# Mutating an antibody interface against a HalOD1 protein

The target was a HalOD1 output domain-containing protein from an unclassified *Haladaptatus*.

Target sequence: MCANRASAVALEALVQYDDLDLDEMGLRLYDLVDPEALDSLFCHQEESAPSVEFEVCDATVHVWQSDGEIRARVNDEHD

Starting antibody Fv, with heavy and light chains each numbered sequentially: VH: EVQLVESGGGLVQPGGSLRLSCAASGYTFTDLIYHWVRQAPGKGLEWVGMIDPKKGEIRFNPNFKDRFTISADTSKNTAYLQMNSLRAEDTAVYYCATSQKPELPLEYWGQGTLVTVSS VL: DIQMTQSPSSLSASVGDRVTITCKSSQSLFNEYLNVDLLAWYQQKPGKAPKLLIYWGDLLQSGVPSRFSGSGSGTDFTLTISSLQPEDFATYYCQQFYSTPWTFGQGTKVEIK

Folding the sequences together gives this model.
Amino acid sequence: MCANRASAVALEALVQYDDLDLDEMGLRLYDLVDPEALDSLFCHQEESAPSVEFEVCDATVHVWQSDGEIRARVNDEHD
Amino acid sequence: EVQLVESGGGLVQPGGSLRLSCAASGYTFTDLIYHWVRQAPGKGLEWVGMIDPKKGEIRFNPNFKDRFTISADTSKNTAYLQMNSLRAEDTAVYYCATSQKPELPLEYWGQGTLVTVSS
Amino acid sequence: DIQMTQSPSSLSASVGDRVTITCKSSQSLFNEYLNVDLLAWYQQKPGKAPKLLIYWGDLLQSGVPSRFSGSGSGTDFTLTISSLQPEDFATYYCQQFYSTPWTFGQGTKVEIK
């Protein structure tokens, strides 16, 4: 049902996050989270709106489903 | 939402100069990368170059490097394309477009400004 | 420079048809650190600026109808319109943003019969 994969949406949010550069750190998304597992949690026809959080270095990635779309946000792990 | 407005196009004679402006609003100016893309009448799209005002980085299509320069004025939220030694083949619509990072595409585009180089 | 070759140059199709456009790059667009291809698709209607449809090969831009999809990897990419609509009359461009200078395909004009 969803047009996009959760792992791609999460990666897009991470790429936009200025304080983290996976490329410069020599990190790959596969080293930090299992993309197939993340993708499997979303866009089931009969489930409520799922929500997942996970941490990447000093940041928290929040992935959730809203209005039939997968969304992601990256927040500082500051507090 | 990001809004981009190009201006400065017009009719110019061969050998002349013209400066195009791209006024940006709706986002922090220095958080975007500004690109110039042109399209000759009836032709495809050609990337001219870019400026990243935060990093101070400028890149050009080699075909334009000697004649065109790109700059930005953060106090005016405006990117510029200076075109010198203009030729008939430079006749095109010139678009300003933005990406947030080098790994992201051209998400927002202006309306374009027409440059005509003709005797 | 990375050359981008689109096929076909133009096509005519009826409303409801499935349309495919191909794009081939002269070298791989795959970024191994991000695990995505740095390839975008744009739609351009006459007299208008291009509009982003798809990036990273298959990621649909927000607000773009789901009848548009991207596929492929490395050097071979496809844009698919699953059920062509009258508003899809436009020219479509692929574009690599793997390395400068950024380059576009020649474009594919889609005409509605």
């Amino acid at each position: 049902m969803c047009a996009n994969r959760a792992s791609a949406v999460a990666l897009e949010a991470l790429v936009q996050y200025d304080d983290l550069d996976l490329d410069e750190m020599g990190l790959r998304l596969y080293d930090l989270v299992d993309p197939e597992a993340l993708d499997s949690l979303f866009c089931h026809q009969e489930e409520s709106a799922p929500s997942v959080e996970f941490e990447v270095c000093d940041a928290t990635v929040h992935v959730w489903q809203s209005d039939g779309e997968i969304r992601a946000r990256v927040n500082d792990e500051h507090d | 939402e990001v809004q981009l407005v190009e201006s400065g196009g017009g009719l110019v004679q061969p050998g002349g100069s013209l400066r195009l402006s791209c006024a940006a609003s709706g986002y922090t100016f220095t958080d975007l990368i500004y690109h110039w893309v042109r399209q000759a009448p009836g032709k495809g799209l050609e990337w001219v170059g870019m400026i990243d005002p935060k990093k101070g980085e400028i890149r050009f299509n080699p075909n334009f490097k000697d004649r065109f320069t790109i700059s930005a004025d953060t106090s005016k939220n405006t990117a510029y394309l200076q075109m010198n030694s203009l030729r008939a083949e430079d006749t095109a619509v010139y678009y300003c477009a933005t990406s947030q990072k080098p790994e992201l595409p051209l998400e927002y585009w202006g309306q374009g400004t027409l440059v005509t180089v003709s005797s | 420079d990375i050359q981008m070759t689109q096929s076909p140059s133009s096509l005519s199709a009826s409303v409801g048809d499935r349309v495919t456009i191909t794009c081939k790059s002269s070298q791989s667009l795959f970024n191994e650190y991000l695990n995505v291809d740095l390839l975008a698709w744009y739609q351009q209607k006459p007299g208008k600026a291009p509009k982003l449809l798809i990036y990273w090969g298959d990621l649909l831009q927000s607000g773009v109808p789901s009848r548009f999809s991207g596929s492929g990897s490395g050097t071979d990419f496809t844009l698919t319109i699953s059920s062509l609509q009258p508003e899809d009359f436009a020219t479509y461009y692929c574009q690599q943003f793997y390395s400068t200078p950024w380059t576009f395909g020649q474009g594919t004009k889609v005409e509605i019969k």

All structures and binding changes were predicted by computer rather than measured.

## 1. Light p.Tyr33Phe

Light Tyr33, in CDR-L1, rested against target Asp23. Removing its hydroxyl left computed binding about level, and the starting design remained the reference. Phenylalanine touched target Leu22, Asp23, Leu27 and Arg28, suggesting that the ring could serve without the hydroxyl.

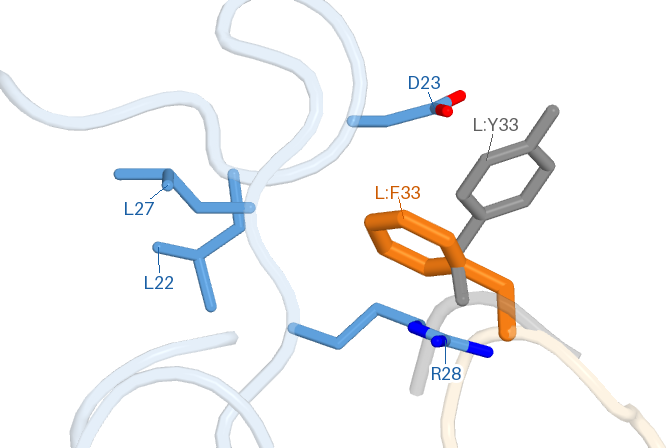
Light p.Tyr33Phe near target Leu22, Asp23, Leu27 and Arg28, with the old side chain gray, the new one orange and the target blue. Only one of the repeated predictions is pictured each time, with dashes for its possible hydrogen bonds; some don't hold up in repeat predictions, and the text doesn't count them.

## 2. Light p.Trp56Val

In CDR-L2, light Trp56 covered target Leu11, Glu12 and Val15. Computed binding went down sharply, and the mutant was dropped. The complex could no longer be placed reliably, probably because a small valine cannot cover this partly hydrophobic helix face as an indole does.

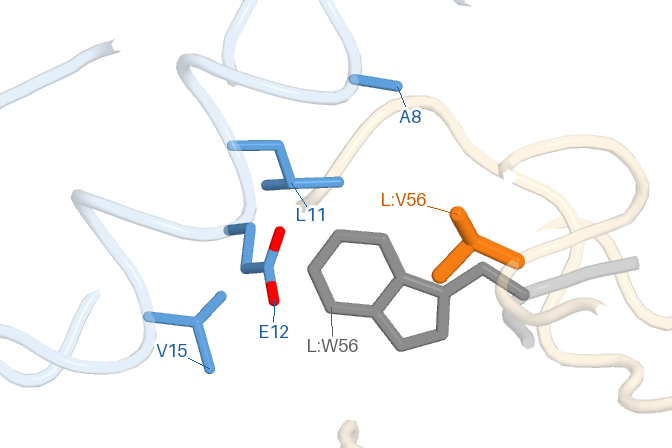
Light p.Trp56Val near target Ala8, Leu11, Glu12 and Val15.

## 3. Light p.Leu59Lys

Light Leu59, also in CDR-L2, contacted target Asn4 and Glu12. The mutant outperformed the reference in silico and replaced it. Lysine additionally reached target Ala8 and Val9 and formed a salt bridge with Glu12, while light Tyr33 gained a backbone hydrogen bond to target Leu29. Either change may have contributed.

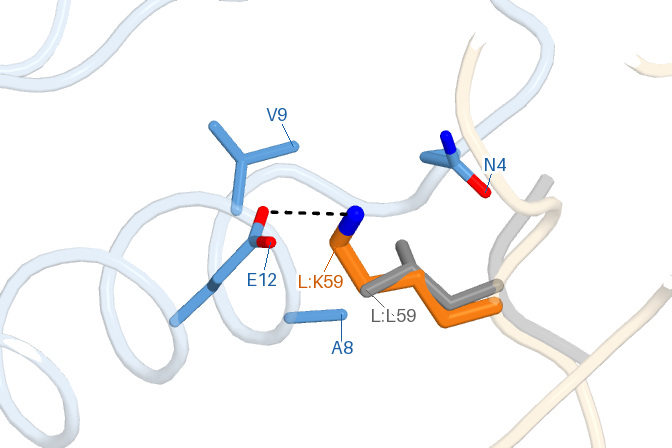
Light p.Leu59Lys near target Asn4, Ala8, Val9 and Glu12.

## 4. Light p.Tyr33His

Besides its backbone bond, light Tyr33 now touched target Asp23, Gly26 and Arg28. Histidine made little difference in silico and was not kept. It lost only the Arg28 contact, so another flat ring apparently sufficed.

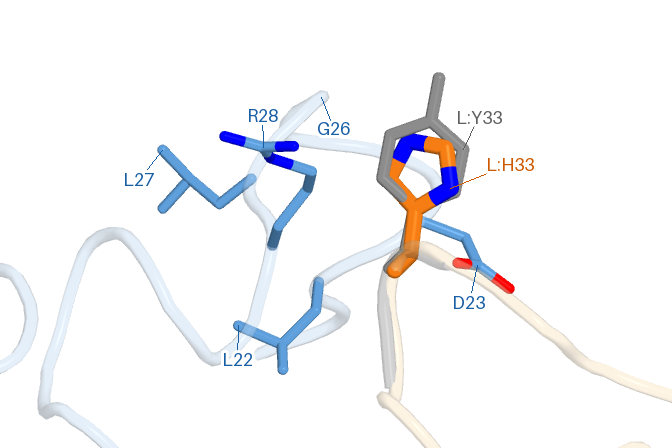
Light p.Tyr33His near target Leu22, Asp23, Gly26, Leu27 and Arg28.

## 5. Light p.Tyr55Met/p.Asp58Glu

Light Tyr55, a framework residue, hydrogen-bonded to target Glu12, while light Asp58 in CDR-L2 paired with target Arg5. Computed binding hardly moved, and the reference stayed. Methionine lay against Glu12 and glutamate preserved the salt bridge, so the substitutes plausibly did comparable jobs.

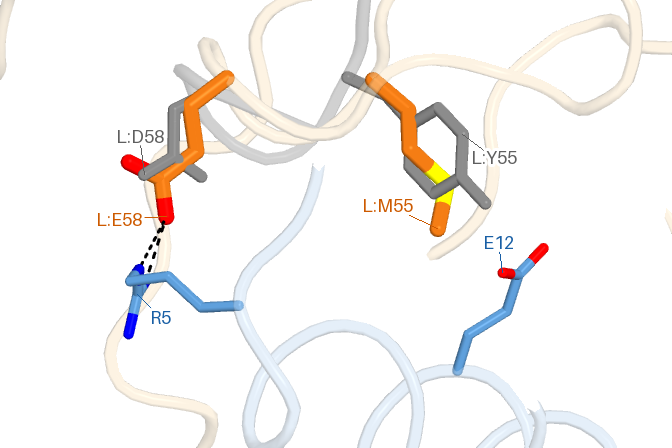
Light p.Tyr55Met/p.Asp58Glu near target Arg5 and Glu12.

## 6. Heavy p.Lys101Arg

Heavy Lys101, in CDR-H3, leaned on target Val15 and formed a salt bridge with Asp18. Arginine was expected neither to help nor to hurt, so lysine remained. Both contacts survived, and new hydrogen bonds to the backbone of target Val15 and Gln16 brought no evident benefit. The shared positive charge may have been what mattered.

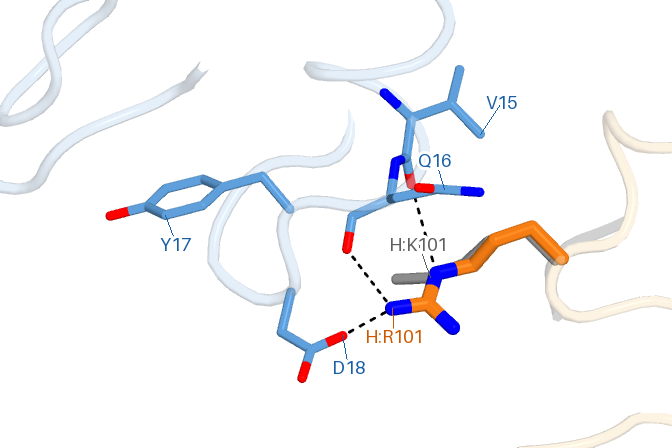
Heavy p.Lys101Arg near target Val15, Gln16, Tyr17 and Asp18.

## 7. Light p.Asp58Ser/p.Lys59Asn

Light Asp58 and Lys59 formed salt bridges with target Arg5 and Glu12, respectively. The double mutant underperformed in silico and was set aside. Both neutral replacements only grazed the target. Losing the bridges and the lysine's packing probably outweighed contacts gained elsewhere, though the two mutations could not be separated.

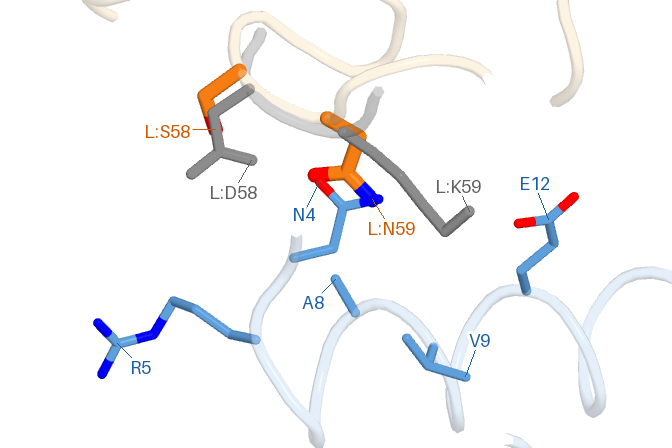
Light p.Asp58Ser/p.Lys59Asn near target Asn4, Arg5, Ala8, Val9 and Glu12.

## 8. Heavy p.Gln100Ser / light p.Lys59Ile

Heavy Gln100, in CDR-H3, brushed target Gln16, and light Lys59 still paired with target Glu12. Computed binding went up, making this mutant the reference. Serine hydrogen-bonded to Gln16, while isoleucine gave up the salt bridge but lay against target Asn4 and Ala8. Heavy Lys54 also paired with target Asp18. Neither mutation could be credited alone, but the bridge to Glu12 appeared dispensable.

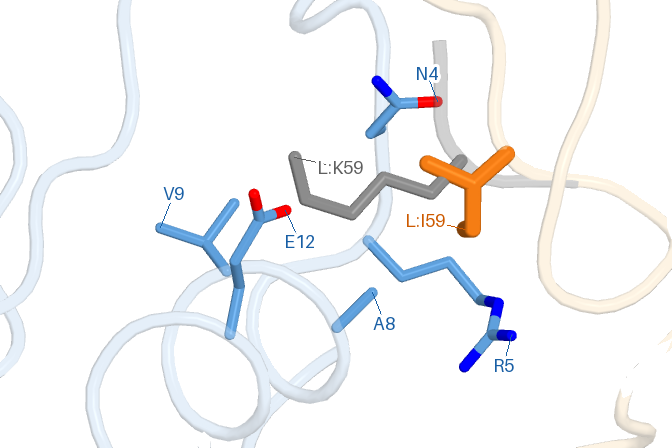
Light p.Lys59Ile near target Asn4, Arg5, Ala8, Val9 and Glu12.

## 9. Heavy p.Glu103Lys / light p.Ile59Val

Heavy Glu103, in CDR-H3, sat near the similarly charged target Asp21; light Ile59 contacted target Asn4 and Ala8. The pair was expected to help, and this mutant became the reference. Lysine formed a salt bridge with target Asp23, whereas valine made only glancing contacts. Turning repulsion into attraction was a plausible explanation, although the charge reversal was never tested alone.

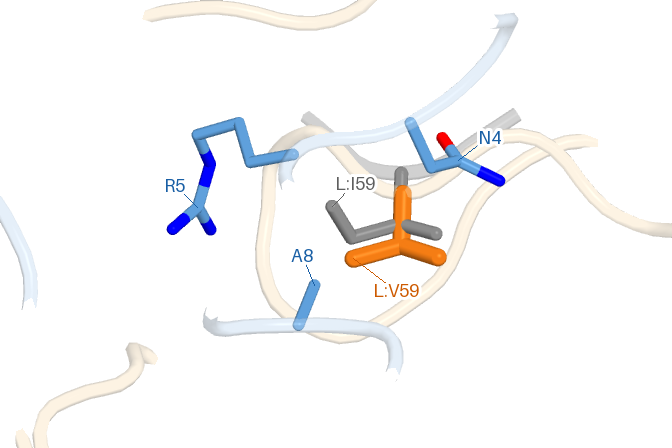
Light p.Ile59Val near target Asn4, Arg5 and Ala8.

## 10. Heavy p.Lys101Arg / light p.Tyr33Leu

Heavy Lys101 engaged target Val15, Gln16 and Asp18, while light Tyr33 spanned target Asp23, Gly26, Leu27 and Arg28. This mutant underperformed badly in silico and was discarded. Arginine retained the lysine's contacts, but leucine lost target Leu27. Since arginine had been neutral in an earlier reference, the missing aromatic ring was the likelier cause.

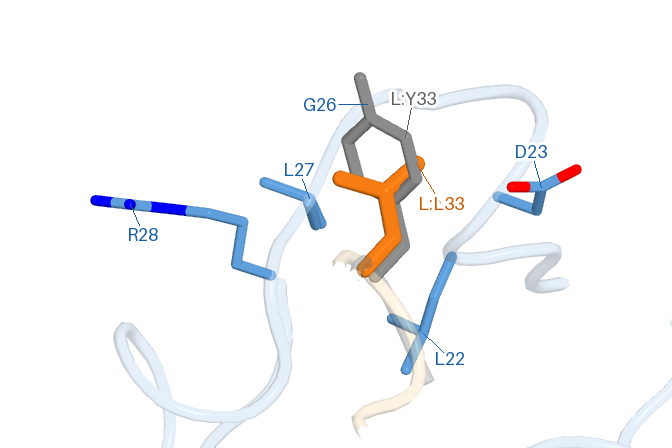
Light p.Tyr33Leu near target Leu22, Asp23, Gly26, Leu27 and Arg28.

## 11. Heavy p.Ser100Gly / light p.Tyr33Gln

Heavy Ser100 hydrogen-bonded to target Gln16, and light Tyr33 lay across target Asp23 and the following loop. Computed binding went down, so neither mutation was kept. Glycine made no lasting contact, glutamine lost target Gly26 and Leu27, and light Asn31 lost its hydrogen bond to Asp23. Either mutation could have been responsible.

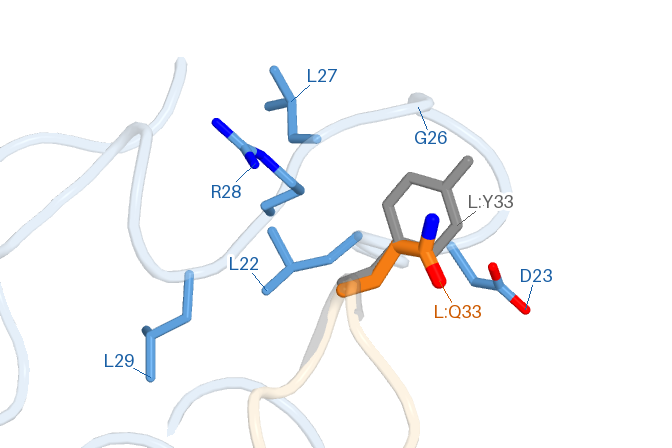
Light p.Tyr33Gln near target Leu22, Asp23 and Gly26 through Leu29.

## 12. Light p.Asp58Ala

Light Asp58 supplied the salt bridge to target Arg5. Alanine was expected to hurt and was rejected. It merely skimmed target Asn4. Together with the tolerated glutamate and the unfavorable serine-containing mutant, this pointed to a preference for negative charge here.

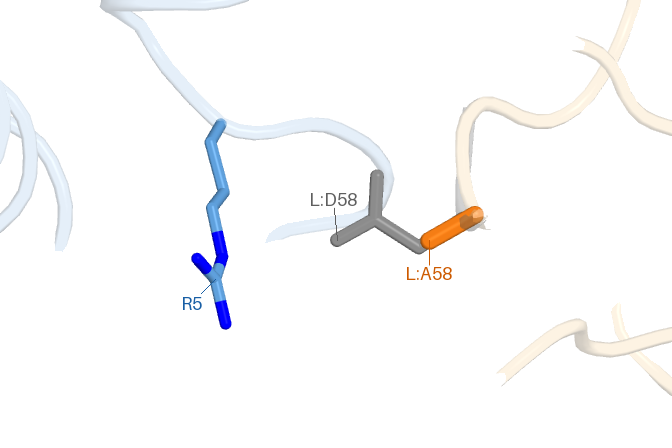
Light p.Asp58Ala near target Arg5.

## 13. Heavy p.Lys101Arg / light p.Tyr33Gln

Heavy Lys101 paired with target Asp18, and light Tyr33 covered target Asp23 and the nearby loop. The mutant underperformed the reference in silico and went no further. Arginine kept its salt bridge, but glutamine lost target Gly26. Light Asn31 again released Asp23, and heavy Lys54 lost its bridge to Asp18. The ring may have helped to position neighboring contacts.

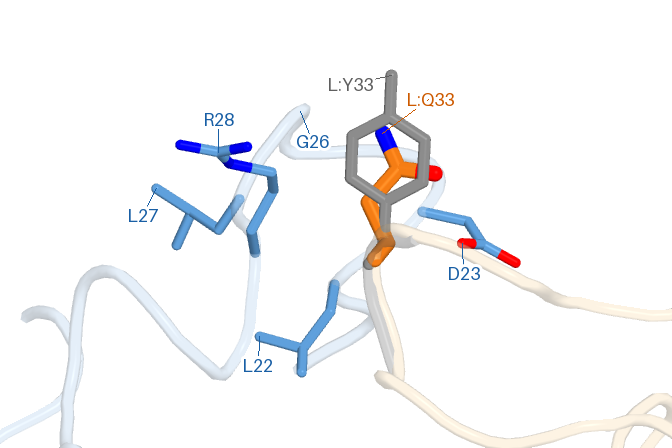
Light p.Tyr33Gln near target Leu22, Asp23, Gly26, Leu27 and Arg28.

## 14. Light p.Val36Lys

Light Val36, in CDR-L1, sat against target Leu11. With lysine, computed binding went down, and valine was retained. Lysine still touched Leu11, but the bridge between light Asp58 and target Arg5 disappeared. A positive charge probably suited neither the hydrophobic leucine nor the nearby arginine.

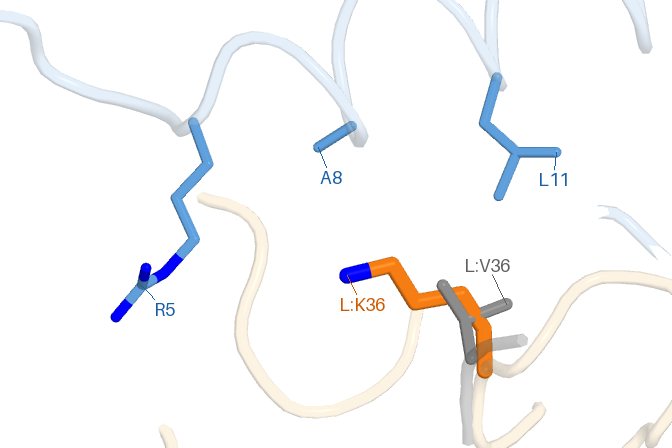
Light p.Val36Lys near target Arg5, Ala8 and Leu11.

## 15. Light p.Leu34Phe/p.Val36Ala

These CDR-L1 residues both contacted target Leu11, and light Leu34 also reached target Leu22. The combination was expected to hurt severely and was not adopted. Phenylalanine spread onto target Val15 and Asp23, alanine almost lost Leu11, and heavy Lys54 no longer paired with target Asp18. Enlarging one side chain while shrinking the other may have spoiled the hydrophobic fit.

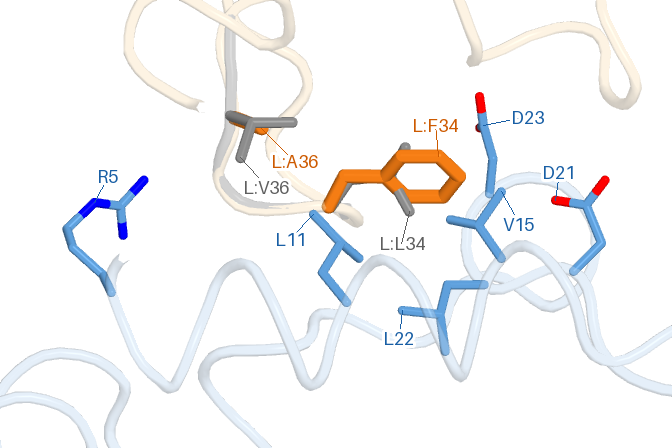
Light p.Leu34Phe/p.Val36Ala near target Arg5, Leu11, Val15 and Asp21 through Asp23.

## 16. Light p.Asn31Thr/p.Glu32Asp

In CDR-L1, light Asn31 hydrogen-bonded to target Asp23, and light Glu32 scarcely reached target Arg28. Computed binding went down steeply, leaving the reference unchanged. Aspartate gained a salt bridge with Arg28, but threonine made no stable contact, and heavy Lys103 stopped lying against Asp23. The disruption around Asp23 possibly outweighed the new bridge.

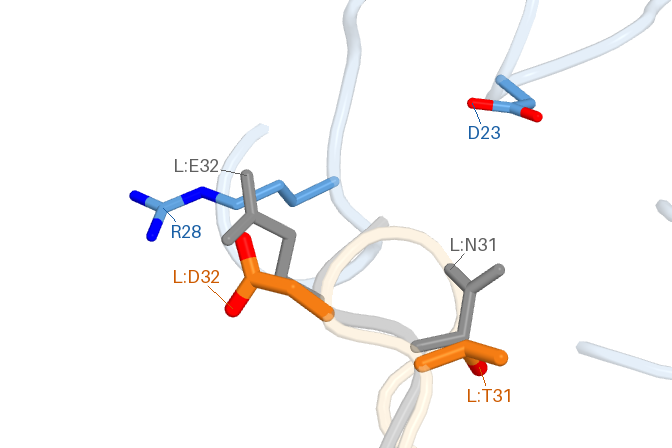
Light p.Asn31Thr/p.Glu32Asp near target Asp23 and Arg28.

## What the predictions favored

Mutant 9 was best overall, combining heavy p.Gln100Ser/p.Glu103Lys with light p.Leu59Val. It far outperformed the starting design in silico, and its interface was modelled with confidence.

Final sequence: VH: EVQLVESGGGLVQPGGSLRLSCAASGYTFTDLIYHWVRQAPGKGLEWVGMIDPKKGEIRFNPNFKDRFTISADTSKNTAYLQMNSLRAEDTAVYYCATSSKPKLPLEYWGQGTLVTVSS VL: DIQMTQSPSSLSASVGDRVTITCKSSQSLFNEYLNVDLLAWYQQKPGKAPKLLIYWGDVLQSGVPSRFSGSGSGTDFTLTISSLQPEDFATYYCQQFYSTPWTFGQGTKVEIK

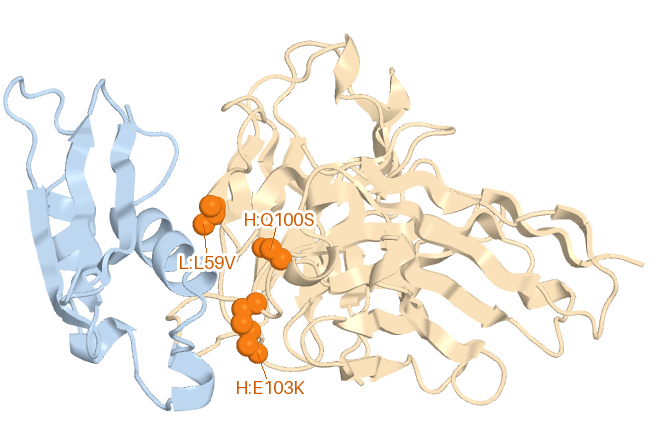
The final complex, with the target pale blue, the antibody pale orange and side chains differing from the start as orange spheres.

The predictions favored hydrophobic cover over target Leu11, Val15 and Leu22: tryptophan at light 56, supported by leucine at light 34 and valine at light 36. Against target Asp23 and the Gly26–Arg28 loop, they favored an aromatic ring at light 33.

Around these contacts, the preferred designs matched the target's charges. An acid at light 58 faced target Arg5, and basic side chains at heavy 101 and 103 faced target Asp18 and Asp23. Hydrogen bonds from light Asn31 to target Asp23 and heavy Ser100 to target Gln16 also looked worth keeping, although neither was tested alone. Light 59 appeared more permissive.

The changes to avoid, according to the predictions, were shrinking light Trp56, removing the ring at light 33, neutralizing light Asp58 and placing a positive charge at light 36. Remodelling the light-chain pairs 31/32 and 34/36 also fared poorly, even though each brought new contacts.